# Editing a nanobody against 4-coumarate--CoA ligase

The target was 4-coumarate--CoA ligase, an enzyme of plant phenylpropanoid metabolism, and the sequence used may represent just one of its domains. The binding site combined a largely nonpolar strand surface, an adjoining loop and a helix near the C-terminus.

Target sequence: MVVISHVGAPAELEALLLTHPEIADAAVIPFPDREVGQYPMAYIVRKGGSRLSETGVMEFVAKRVAPYKRIRKVAFVSAIPKNPSGKILRKDLIKLATSKL

Starting nanobody (VHH): EVQLLESGGGLVQAGDSLRLSCAASGRTYSVLNIGWFRQAPGKEREFVAAINLIGGNTYYADSVKGRFTISRDNAKNTVYLQMNSLKPEDTAIYYCAAGQFADPAKAYRPKDYGYWGQGTQVTVSS

This is the structural model for those sequences.
């Protein structure tokens, strides 16, 4: 059975990112934007030895989705924060990403 | 790329308090943990304290529990180490470090931190 695809960006984009041979894990969050309200931001764990760049991640997605689904910000981490049940700590990642510098 | 700058070190007497600051800049949204380590002359860097920026859990070396407190100020992108009841054996260069790991078991290991400050000297005289 084909799983019904949701236009809901985080799960769709996470699934797409995981098809990339150099990506080990991924989490997508909404990042606030004054012009469009929000756009997708990705936290990416690269596979060992990978030289995949932020631009490489964004281009991979841009070729495979409609323009409004394009990832516009990427952060590399060594692991995606998850609760003990394996659920991505999405609210905490949003809070971290939107903290002032 | 993340830059870390420690401040607040100095010369104090045993029993005194100091507060160290670690100011982070650059791509701080990729930082999941901030840790404090210290190094006395002739010794390896040792773990002092860490804070997980996801959820706020804190961790301390046994030698500093009850005396030191790590905390953060997300509005200023700054982590603090409050050091009370200082002892001469606390004398060291204190380093702030930033890590991109999620596993709390990695918080005490210098090798798991990818970014390091230049250090601030703390000297505790008797």
């Amino acid at each position: 059975m084909v799983v019904i695809s949701h236009v809901g960006a985080p799960a769709e984009l996470e699934a797409l990112l995981l098809t990339h041979p150099e990506i080990a894990d991924a989490a997508v969050i909404p990042f606030p934007d004054r012009e469009v309200g929000q756009y997708p931001m990705a936290y990416i764990v690269r596979k060992g030895g990978s030289r995949l760049s932020e631009t490489g991640v964004m281009e991979f997605v841009a070729k495979r989705v409609a323009p409004y689904k394009r990832i516009r910000k990427v952060a590399f981490v060594s692991a995606i924060p998850k609760n003990p049940s394996g659920k991505i700590l999405r609210k905490d990642l949003i809070k971290l990403a939107t903290s002032k510098l | 790329e993340v830059q870390l700058l420690e401040s607040g070190g100095g010369l104090v007497q045993a029993g005194d308090s100091l507060r160290l600051s670690c100011a982070a800049s650059g791509r701080t949204y990729s930082v999941l943990n901030i840790g404090w380590f210290r190094q006395a002359p002739g010794k390896e860097r040792e773990f002092v304290a860490a804070i997980n920026l996801i959820g706020g859990n804190t961790y301390y070396a046994d030698s500093v529990k009850g005396r030191f407190t790590i905390s953060r100020d997300n509005a200023k992108n700054t982590v603090y180490l409050q050091m009370n009841s200082l002892k001469p054996e606390d004398t060291a260069i204190y380093y702030c470090a930033a890590g991109q790991f999620a596993d709390p078991a990695k918080a005490y290991r210098p090798k798991d931190y990818g970014y390091w400050g230049q250090g601030t000297q703390v000297t505790v005289s008797s």

Residues are numbered sequentially along each chain, without an antibody numbering scheme. All structures and effects on binding described here came from computation, and none was measured.

At the start, the binder's CDR1 spanned much of the site. Its Arg27 formed a salt bridge with target Glu54, Tyr29 lay against target Met41, Ala75 and Ala97, and Leu32 met target Val77 and Pro81. From CDR2, Ile54 reached the target helix, while Gln100 in CDR3 ran alongside target residues Phe76 to Ser78. Each new design was made from the best design so far and compared with it.

## Gly55 to Pro

Changing the binder's Gly55 to Pro, in CDR2, reduced predicted affinity. Neither residue made a steady contact with the target, so the contacts did not explain the loss. Proline restricts the backbone and removes an amide hydrogen, which may have disturbed the turn next to binder Ile54. Glycine was kept.

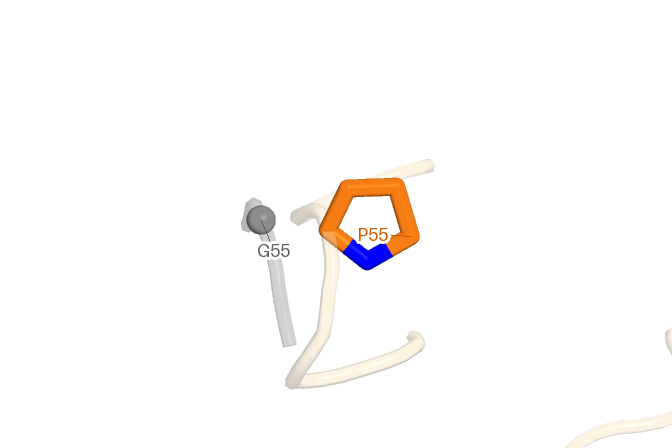
Gly55 to Pro, with no target residue near enough to draw; close-ups show old side chains in gray, new ones in orange and target residues in blue. Throughout, dashed lines are the polar contacts of just the one model drawn; only those that persist from model to model count as bonds in the text.

## Gly26 to Gln and Leu53 to Asn

With Gly26 to Gln in CDR1 and Leu53 to Asn in CDR2, the modelled interface deteriorated sharply, and the binder could no longer be placed reliably. Gly26 had made no stable contact, and Leu53 had only grazed target Leu96. Either lost backbone freedom or a polar group beside that leucine could have been responsible. Both edits were dropped.

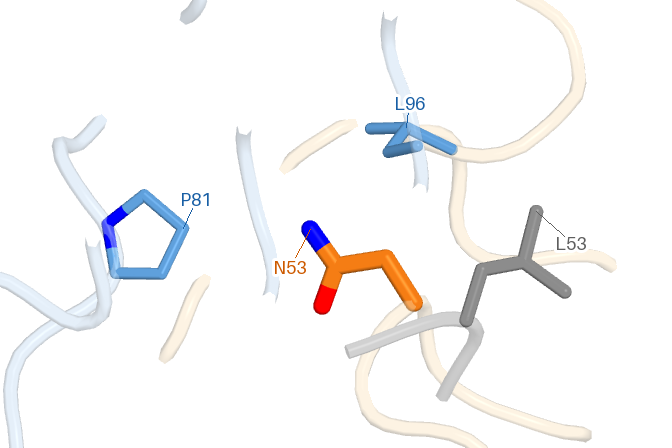
Leu53 to Asn near target Pro81 and Leu96, with the variant overlaid on the earlier pose.

## Ile54 to Thr and Phe101 to Tyr

The design combining Ile54 to Thr in CDR2 with Phe101 to Tyr in CDR3 came out far behind in the prediction and was discarded. No dependable binding mode remained. Ile54 had nestled among target Pro81, Leu89, Asp92, Leu93 and Leu96, a mostly greasy patch that the smaller, polar threonine might fill poorly. Phe101 had hydrogen-bonded to target Ser78 through its backbone, which tyrosine could also do, although the added hydroxyl could not be ruled out as a cause.

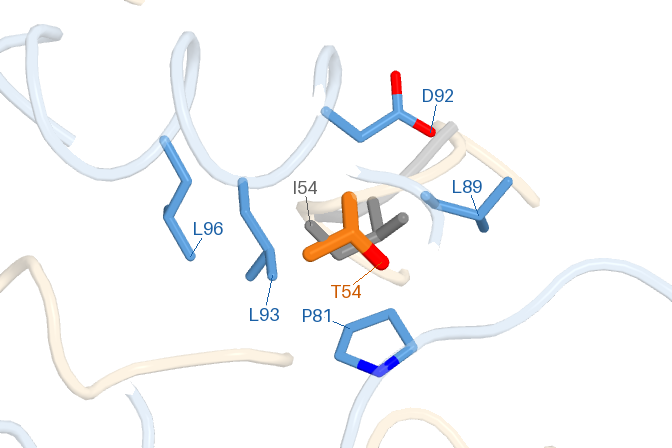
Ile54 to Thr among target Pro81, Leu89, Asp92, Leu93 and Leu96.

## Leu32 to Ile

Leu32 to Ile, in CDR1, was expected to reduce affinity greatly. Leucine had rested on target Val77 and Pro81, whereas the variant had no well-defined position on the target. The two residues are equally large and similarly hydrophobic, so shape was the likely issue: isoleucine branches closer to the backbone and places its bulk differently. Leucine stayed.

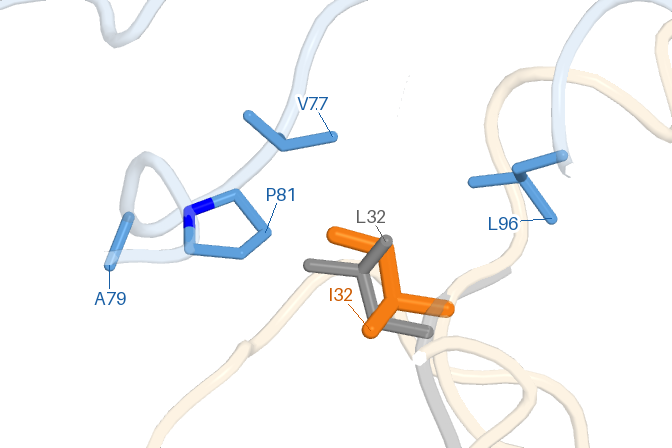
Leu32 to Ile beside target Val77, Ala79, Pro81 and Leu96.

## Gly26 to Asp and Phe101 to Leu

Predicted affinity fell steeply when Gly26 to Asp in CDR1 was paired with Phe101 to Leu in CDR3. The binder's placement became uncertain, though Gly26 had lacked steady contacts and Phe101 had bonded to target Ser78 only through its main chain. The glycine or the aromatic ring may have supported its loop's shape, but the pair did not show which. Neither edit was retained.

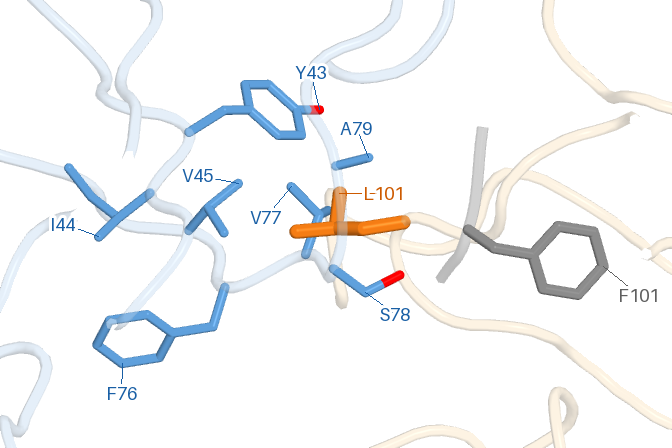
Phe101 to Leu, overlaid on the earlier pose, near target Tyr43 to Val45 and Phe76 to Ala79.

## Asn33 to Asp

Replacing Asn33 with Asp at the end of CDR1 caused a large drop in predicted affinity and left no credible pose. Asn33 had not engaged the target consistently, so no lost contact accounted for this. Aspartate adds a negative charge and cannot donate the amide's hydrogen bonds, which might have unsettled the binder's own loops. The edit was rejected.

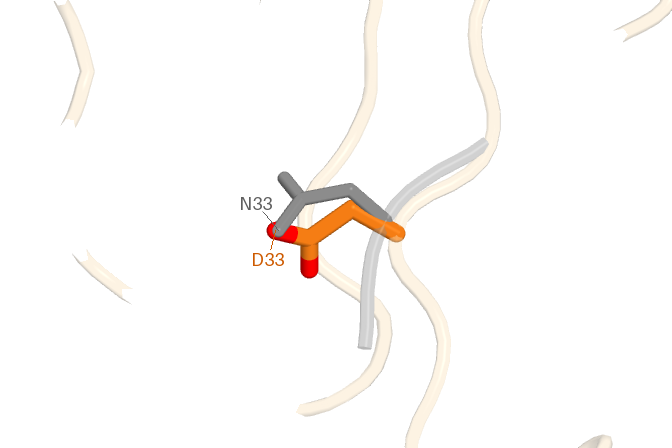
Asn33 to Asp, overlaid on the earlier pose, with no target residue within drawing range.

## Gly26 to Pro and Arg27 to Ala

Two adjacent CDR1 edits, Gly26 to Pro and Arg27 to Ala, made the modelled interface much worse and were set aside. The model no longer settled on a binding mode. Alanine could not form Arg27's salt bridge with target Glu54, and proline would have stiffened the backbone at a position with no steady contact. Either could have sufficed.

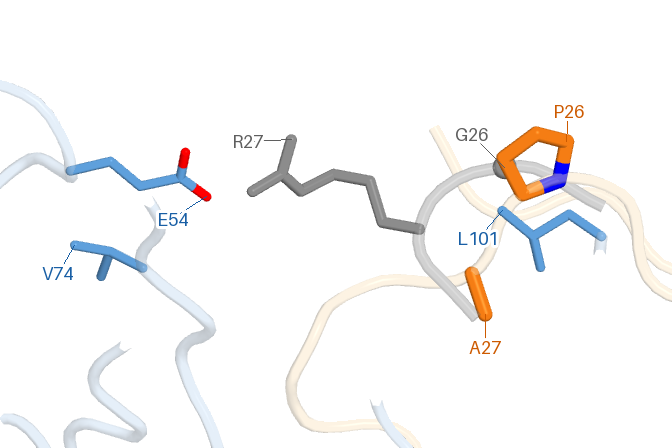
Gly26 to Pro and Arg27 to Ala, overlaid on the earlier pose, near target Glu54, Val74 and Leu101.

## Arg27 to Phe

Arg27 to Phe, made alone, also came out far behind in the prediction, with no trustworthy pose. Phenylalanine is bulky but offers no charge to target Glu54. Alanine lacked that charge too, so the simplest inference was that the salt bridge helped anchor CDR1. Arginine remained.

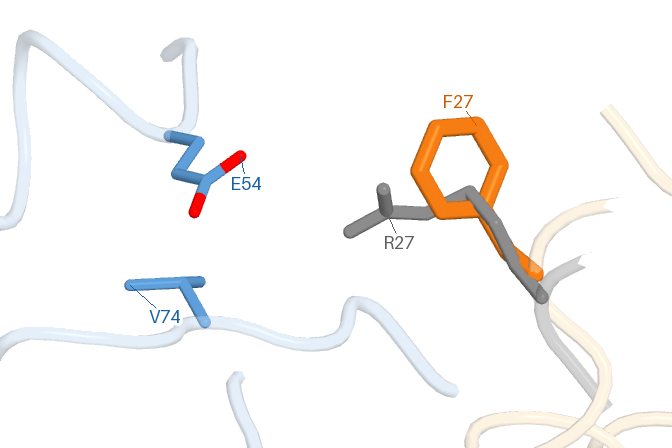
Arg27 to Phe near target Glu54 and Val74.

## Leu32 to Phe

Leu32 to Phe in CDR1 was expected to enhance affinity. The ring kept leucine's contacts with target Val77 and Pro81 and also reached Tyr43, Leu93 and Leu96. It thus joined the target's strand, loop and helix, apparently filling a hydrophobic hollow that leucine had only partly occupied. This became the best design so far, and Phe32 was carried forward.

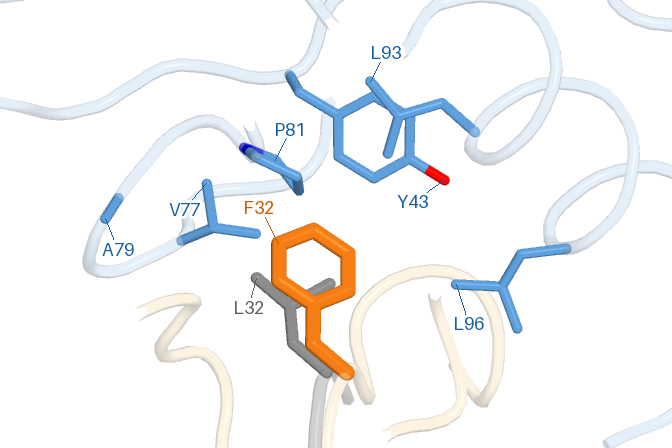
Leu32 to Phe among target Tyr43, Val77, Ala79, Pro81, Leu93 and Leu96.

## Gln100 to Ser and Ala107 to Val

Predicted affinity increased with Gln100 to Ser and Ala107 to Val, both in CDR3. Serine gave up glutamine's hydrogen bond to the backbone of target Phe76 but preserved the contact with Val77 and the main-chain pairing with Ser78. Its hydroxyl bonded to Ser78, and its backbone now paired with target Ala79 as well. Elsewhere, binder Ile54 lost touch with target Leu93.

A short polar side chain may have let CDR3 lie more snugly along the target loop. Position 107 made no steady contact before or after, but valine could have helped indirectly, so the credit could not be divided. Both edits entered the best design so far.

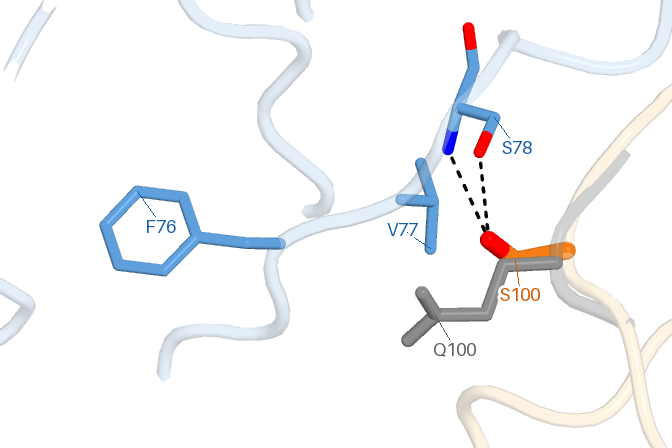
Gln100 to Ser alongside target Phe76, Val77 and Ser78.

## Gly55 to Asn and Gly56 to Asp

Gly55 to Asn together with Gly56 to Asp left predicted affinity essentially unchanged. Neither CDR2 position engaged the target steadily in either form. Asparagine and aspartate can adopt some of the turn conformations typical of glycine, which may be why position 55 accepted asparagine but not proline. The pair was not adopted.

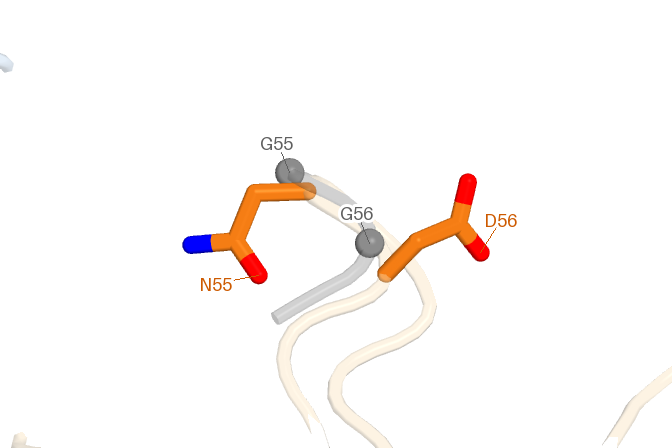
Gly55 to Asn and Gly56 to Asp, with no target residue close enough to show.

## Gly56 to Asp

On its own, Gly56 to Asp came out about level in the prediction. The aspartate, like the glycine, found no lasting partner on the target. This suggested that the preceding pair had been individually neutral, with no gain masking a loss. Gly56 stayed.

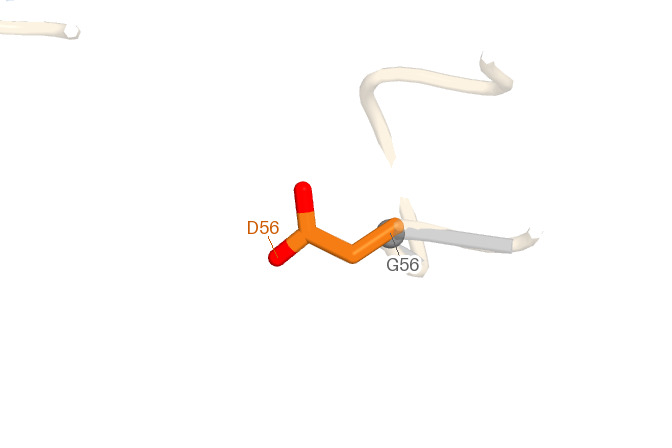
Gly56 to Asp, with no target residue in range.

## Asn52 to Ser

The modelled interface held steady after Asn52 to Ser in CDR2. Neither side chain had a persistent target contact, and one small polar residue apparently served as well as the other. The best design so far kept its asparagine.

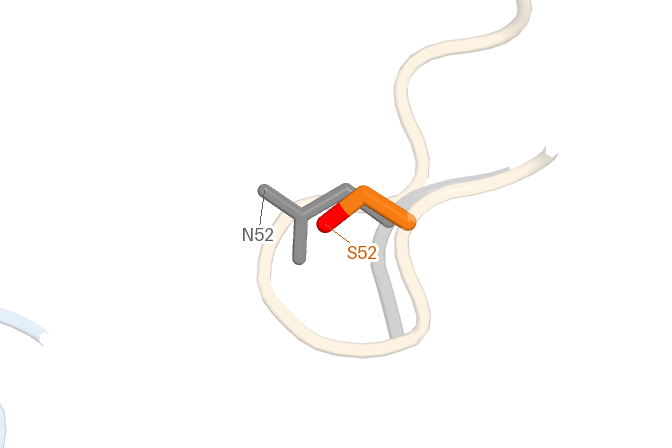
Asn52 to Ser, too far from the target for any of its residues to be drawn.

## Asp103 to Ser

Asp103 to Ser, in CDR3, made no appreciable difference to expected affinity and was not carried forward. The position lay outside the steady interface both before and after, so its negative charge seemed dispensable.

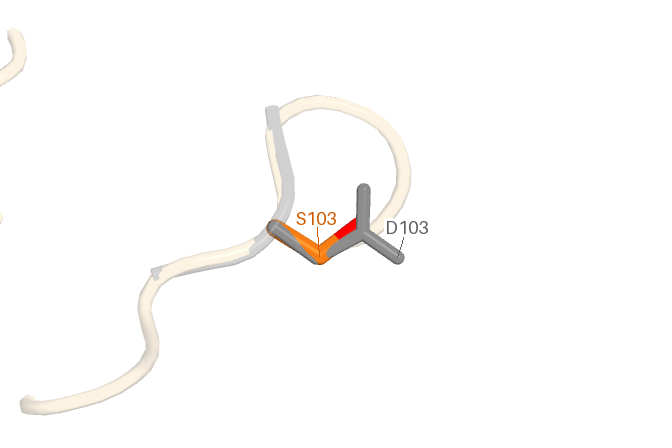
Asp103 to Ser, with no target residue near enough to appear.

## Tyr29 to Val and Val31 to Met

When Tyr29 to Val and Val31 to Met were introduced into CDR1, predicted affinity decreased drastically and the pose became unreliable. In the best design so far, Tyr29 covered target Met41, Lys73, Ala75 and Ala97 and hydrogen-bonded with Tyr43 through a backbone group. Val31 merely brushed target Leu96. Valine probably could not cover the tyrosine's broad footprint, though the longer methionine might also have interfered. Both edits were discarded.

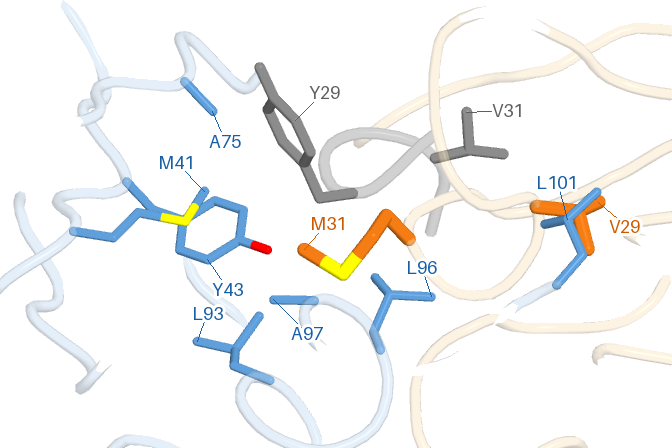
Tyr29 to Val and Val31 to Met, overlaid on the earlier pose, near target Met41, Tyr43, Ala75, Leu93, Leu96, Ala97 and Leu101.

## Val31 to Thr

Val31 to Thr neither raised nor lowered predicted affinity noticeably. Threonine has nearly the shape of valine and made the same glancing contact with target Leu96. This edge of CDR1 evidently tolerated a hydroxyl, although that said little about methionine's extra bulk. Valine was retained.

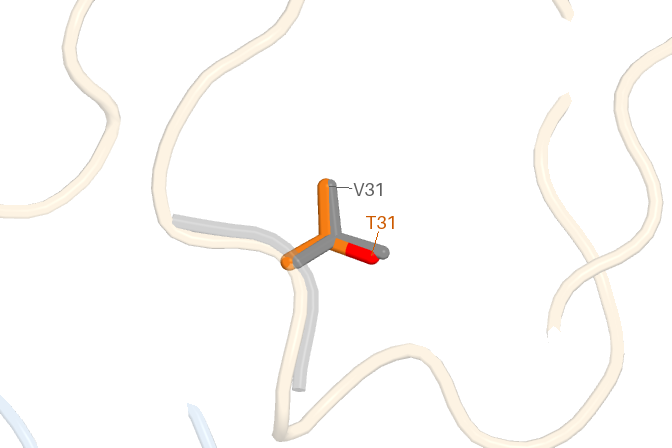
Val31 to Thr, with no target residue close enough to be drawn.

## Thr28 to Tyr and Tyr29 to Leu

The modelled interface deteriorated severely with Thr28 to Tyr and Tyr29 to Leu in CDR1, and no convincing pose survived. Thr28 had by then only skimmed target Leu96, while Tyr29 spread across Met41, Lys73, Ala75 and Ala97. As with valine, an aliphatic residue may have been a poor substitute for the flat ring at 29, but crowding by the new tyrosine at 28 was also possible. Neither edit was kept.

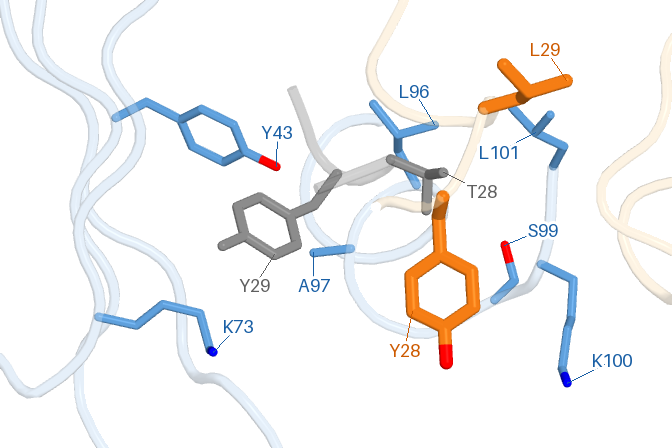
Thr28 to Tyr and Tyr29 to Leu, overlaid on the earlier pose, near target Tyr43, Lys73, Leu96, Ala97 and Ser99 to Leu101.

## Phe32 to His and Ser100 to Leu

Phe32 to His in CDR1 with Ser100 to Leu in CDR3 was expected to reduce affinity substantially. The binder lost its defined placement. Histidine offered a smaller, more polar ring to the hollow lined by target Tyr43, Val77, Pro81, Leu93 and Leu96, and leucine lacked the hydroxyl that had bonded to target Ser78. Both were plausible causes, and the pair was dropped.

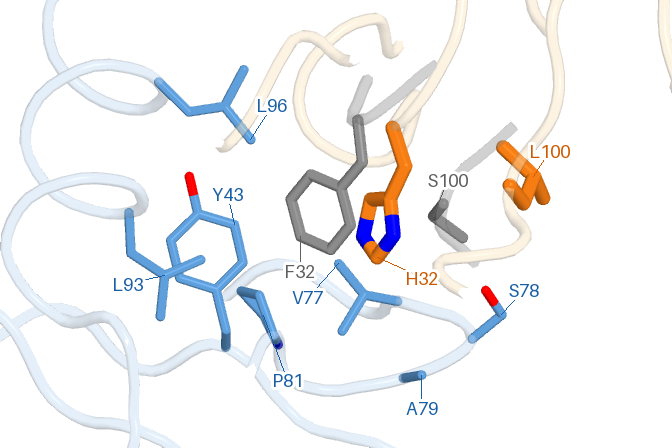
Phe32 to His and Ser100 to Leu among target Tyr43, Val77, Ser78, Ala79, Pro81, Leu93 and Leu96.

## Phe32 to Ile

Phe32 to Ile came out far behind in the prediction, although this time the binder held a pose. Isoleucine touched target Val77 and Pro81 but fell short of Tyr43, Leu93 and Leu96. CDR3 rearranged its hydrogen bonds too: binder Ser100 lost its pairing with target Ala79, and one of its side-chain bonds to Ser78 gave way to backbone bonds from binder Ser100 and Phe101. The ring therefore seemed both to fill the hollow and to help seat CDR3. Phe32 stayed.

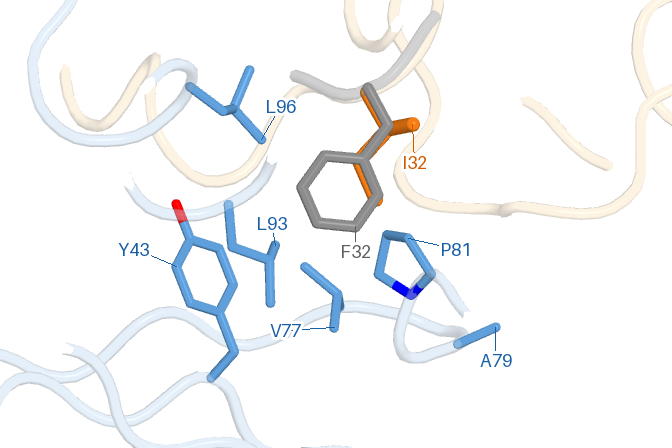
Phe32 to Ile among target Tyr43, Val77, Ala79, Pro81, Leu93 and Leu96.

## The design with Leu32 to Phe, Gln100 to Ser and Ala107 to Val

The best design overall carried these three edits. It came out far ahead of the start in the prediction, with a confidently modelled interface.

Final nanobody: EVQLLESGGGLVQAGDSLRLSCAASGRTYSVFNIGWFRQAPGKEREFVAAINLIGGNTYYADSVKGRFTISRDNAKNTVYLQMNSLKPEDTAIYYCAAGSFADPAKVYRPKDYGYWGQGTQVTVSS

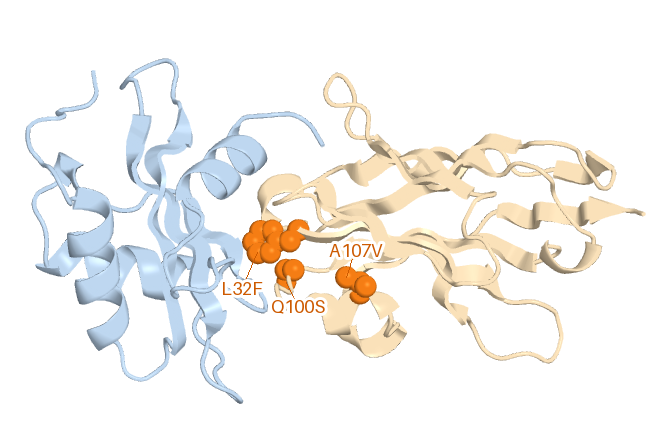
The final complex, with the target in pale blue, the binder in pale orange and the side chains that differ from the start as orange spheres.

## What this target wants from a binder

The predictions favor a large, nonpolar aromatic side chain at binder position 32, where phenylalanine bridged target Tyr43, Val77, Pro81, Leu93 and Leu96. They also favor arginine at 27, opposite target Glu54. Single edits supported both preferences.

Tyrosine at 29, over target Met41, Lys73, Ala75 and Ala97, appears worth keeping. So do hydrophobic isoleucine at 54, which ended against target Pro81 and Asp92, and small, polar serine at 100, beside target Ser78 and Ala79, with its companion Val107. These positions were only ever changed in pairs, so their individual roles remain inferred. Binder framework residues Ala24 and Asn77 completed the interface at target Leu101 but were never edited.

The predictions disfavor isoleucine at binder position 32, loss of the positive charge at 27, aspartate at 33 and proline at 55, the last two despite lying outside the steady interface. Gly26, Leu53 and Phe101 call for caution, since every paired edit involving them fared much worse. Small polar substitutions at 31, 52, 55, 56 and 103 were tolerated but brought no predicted gain.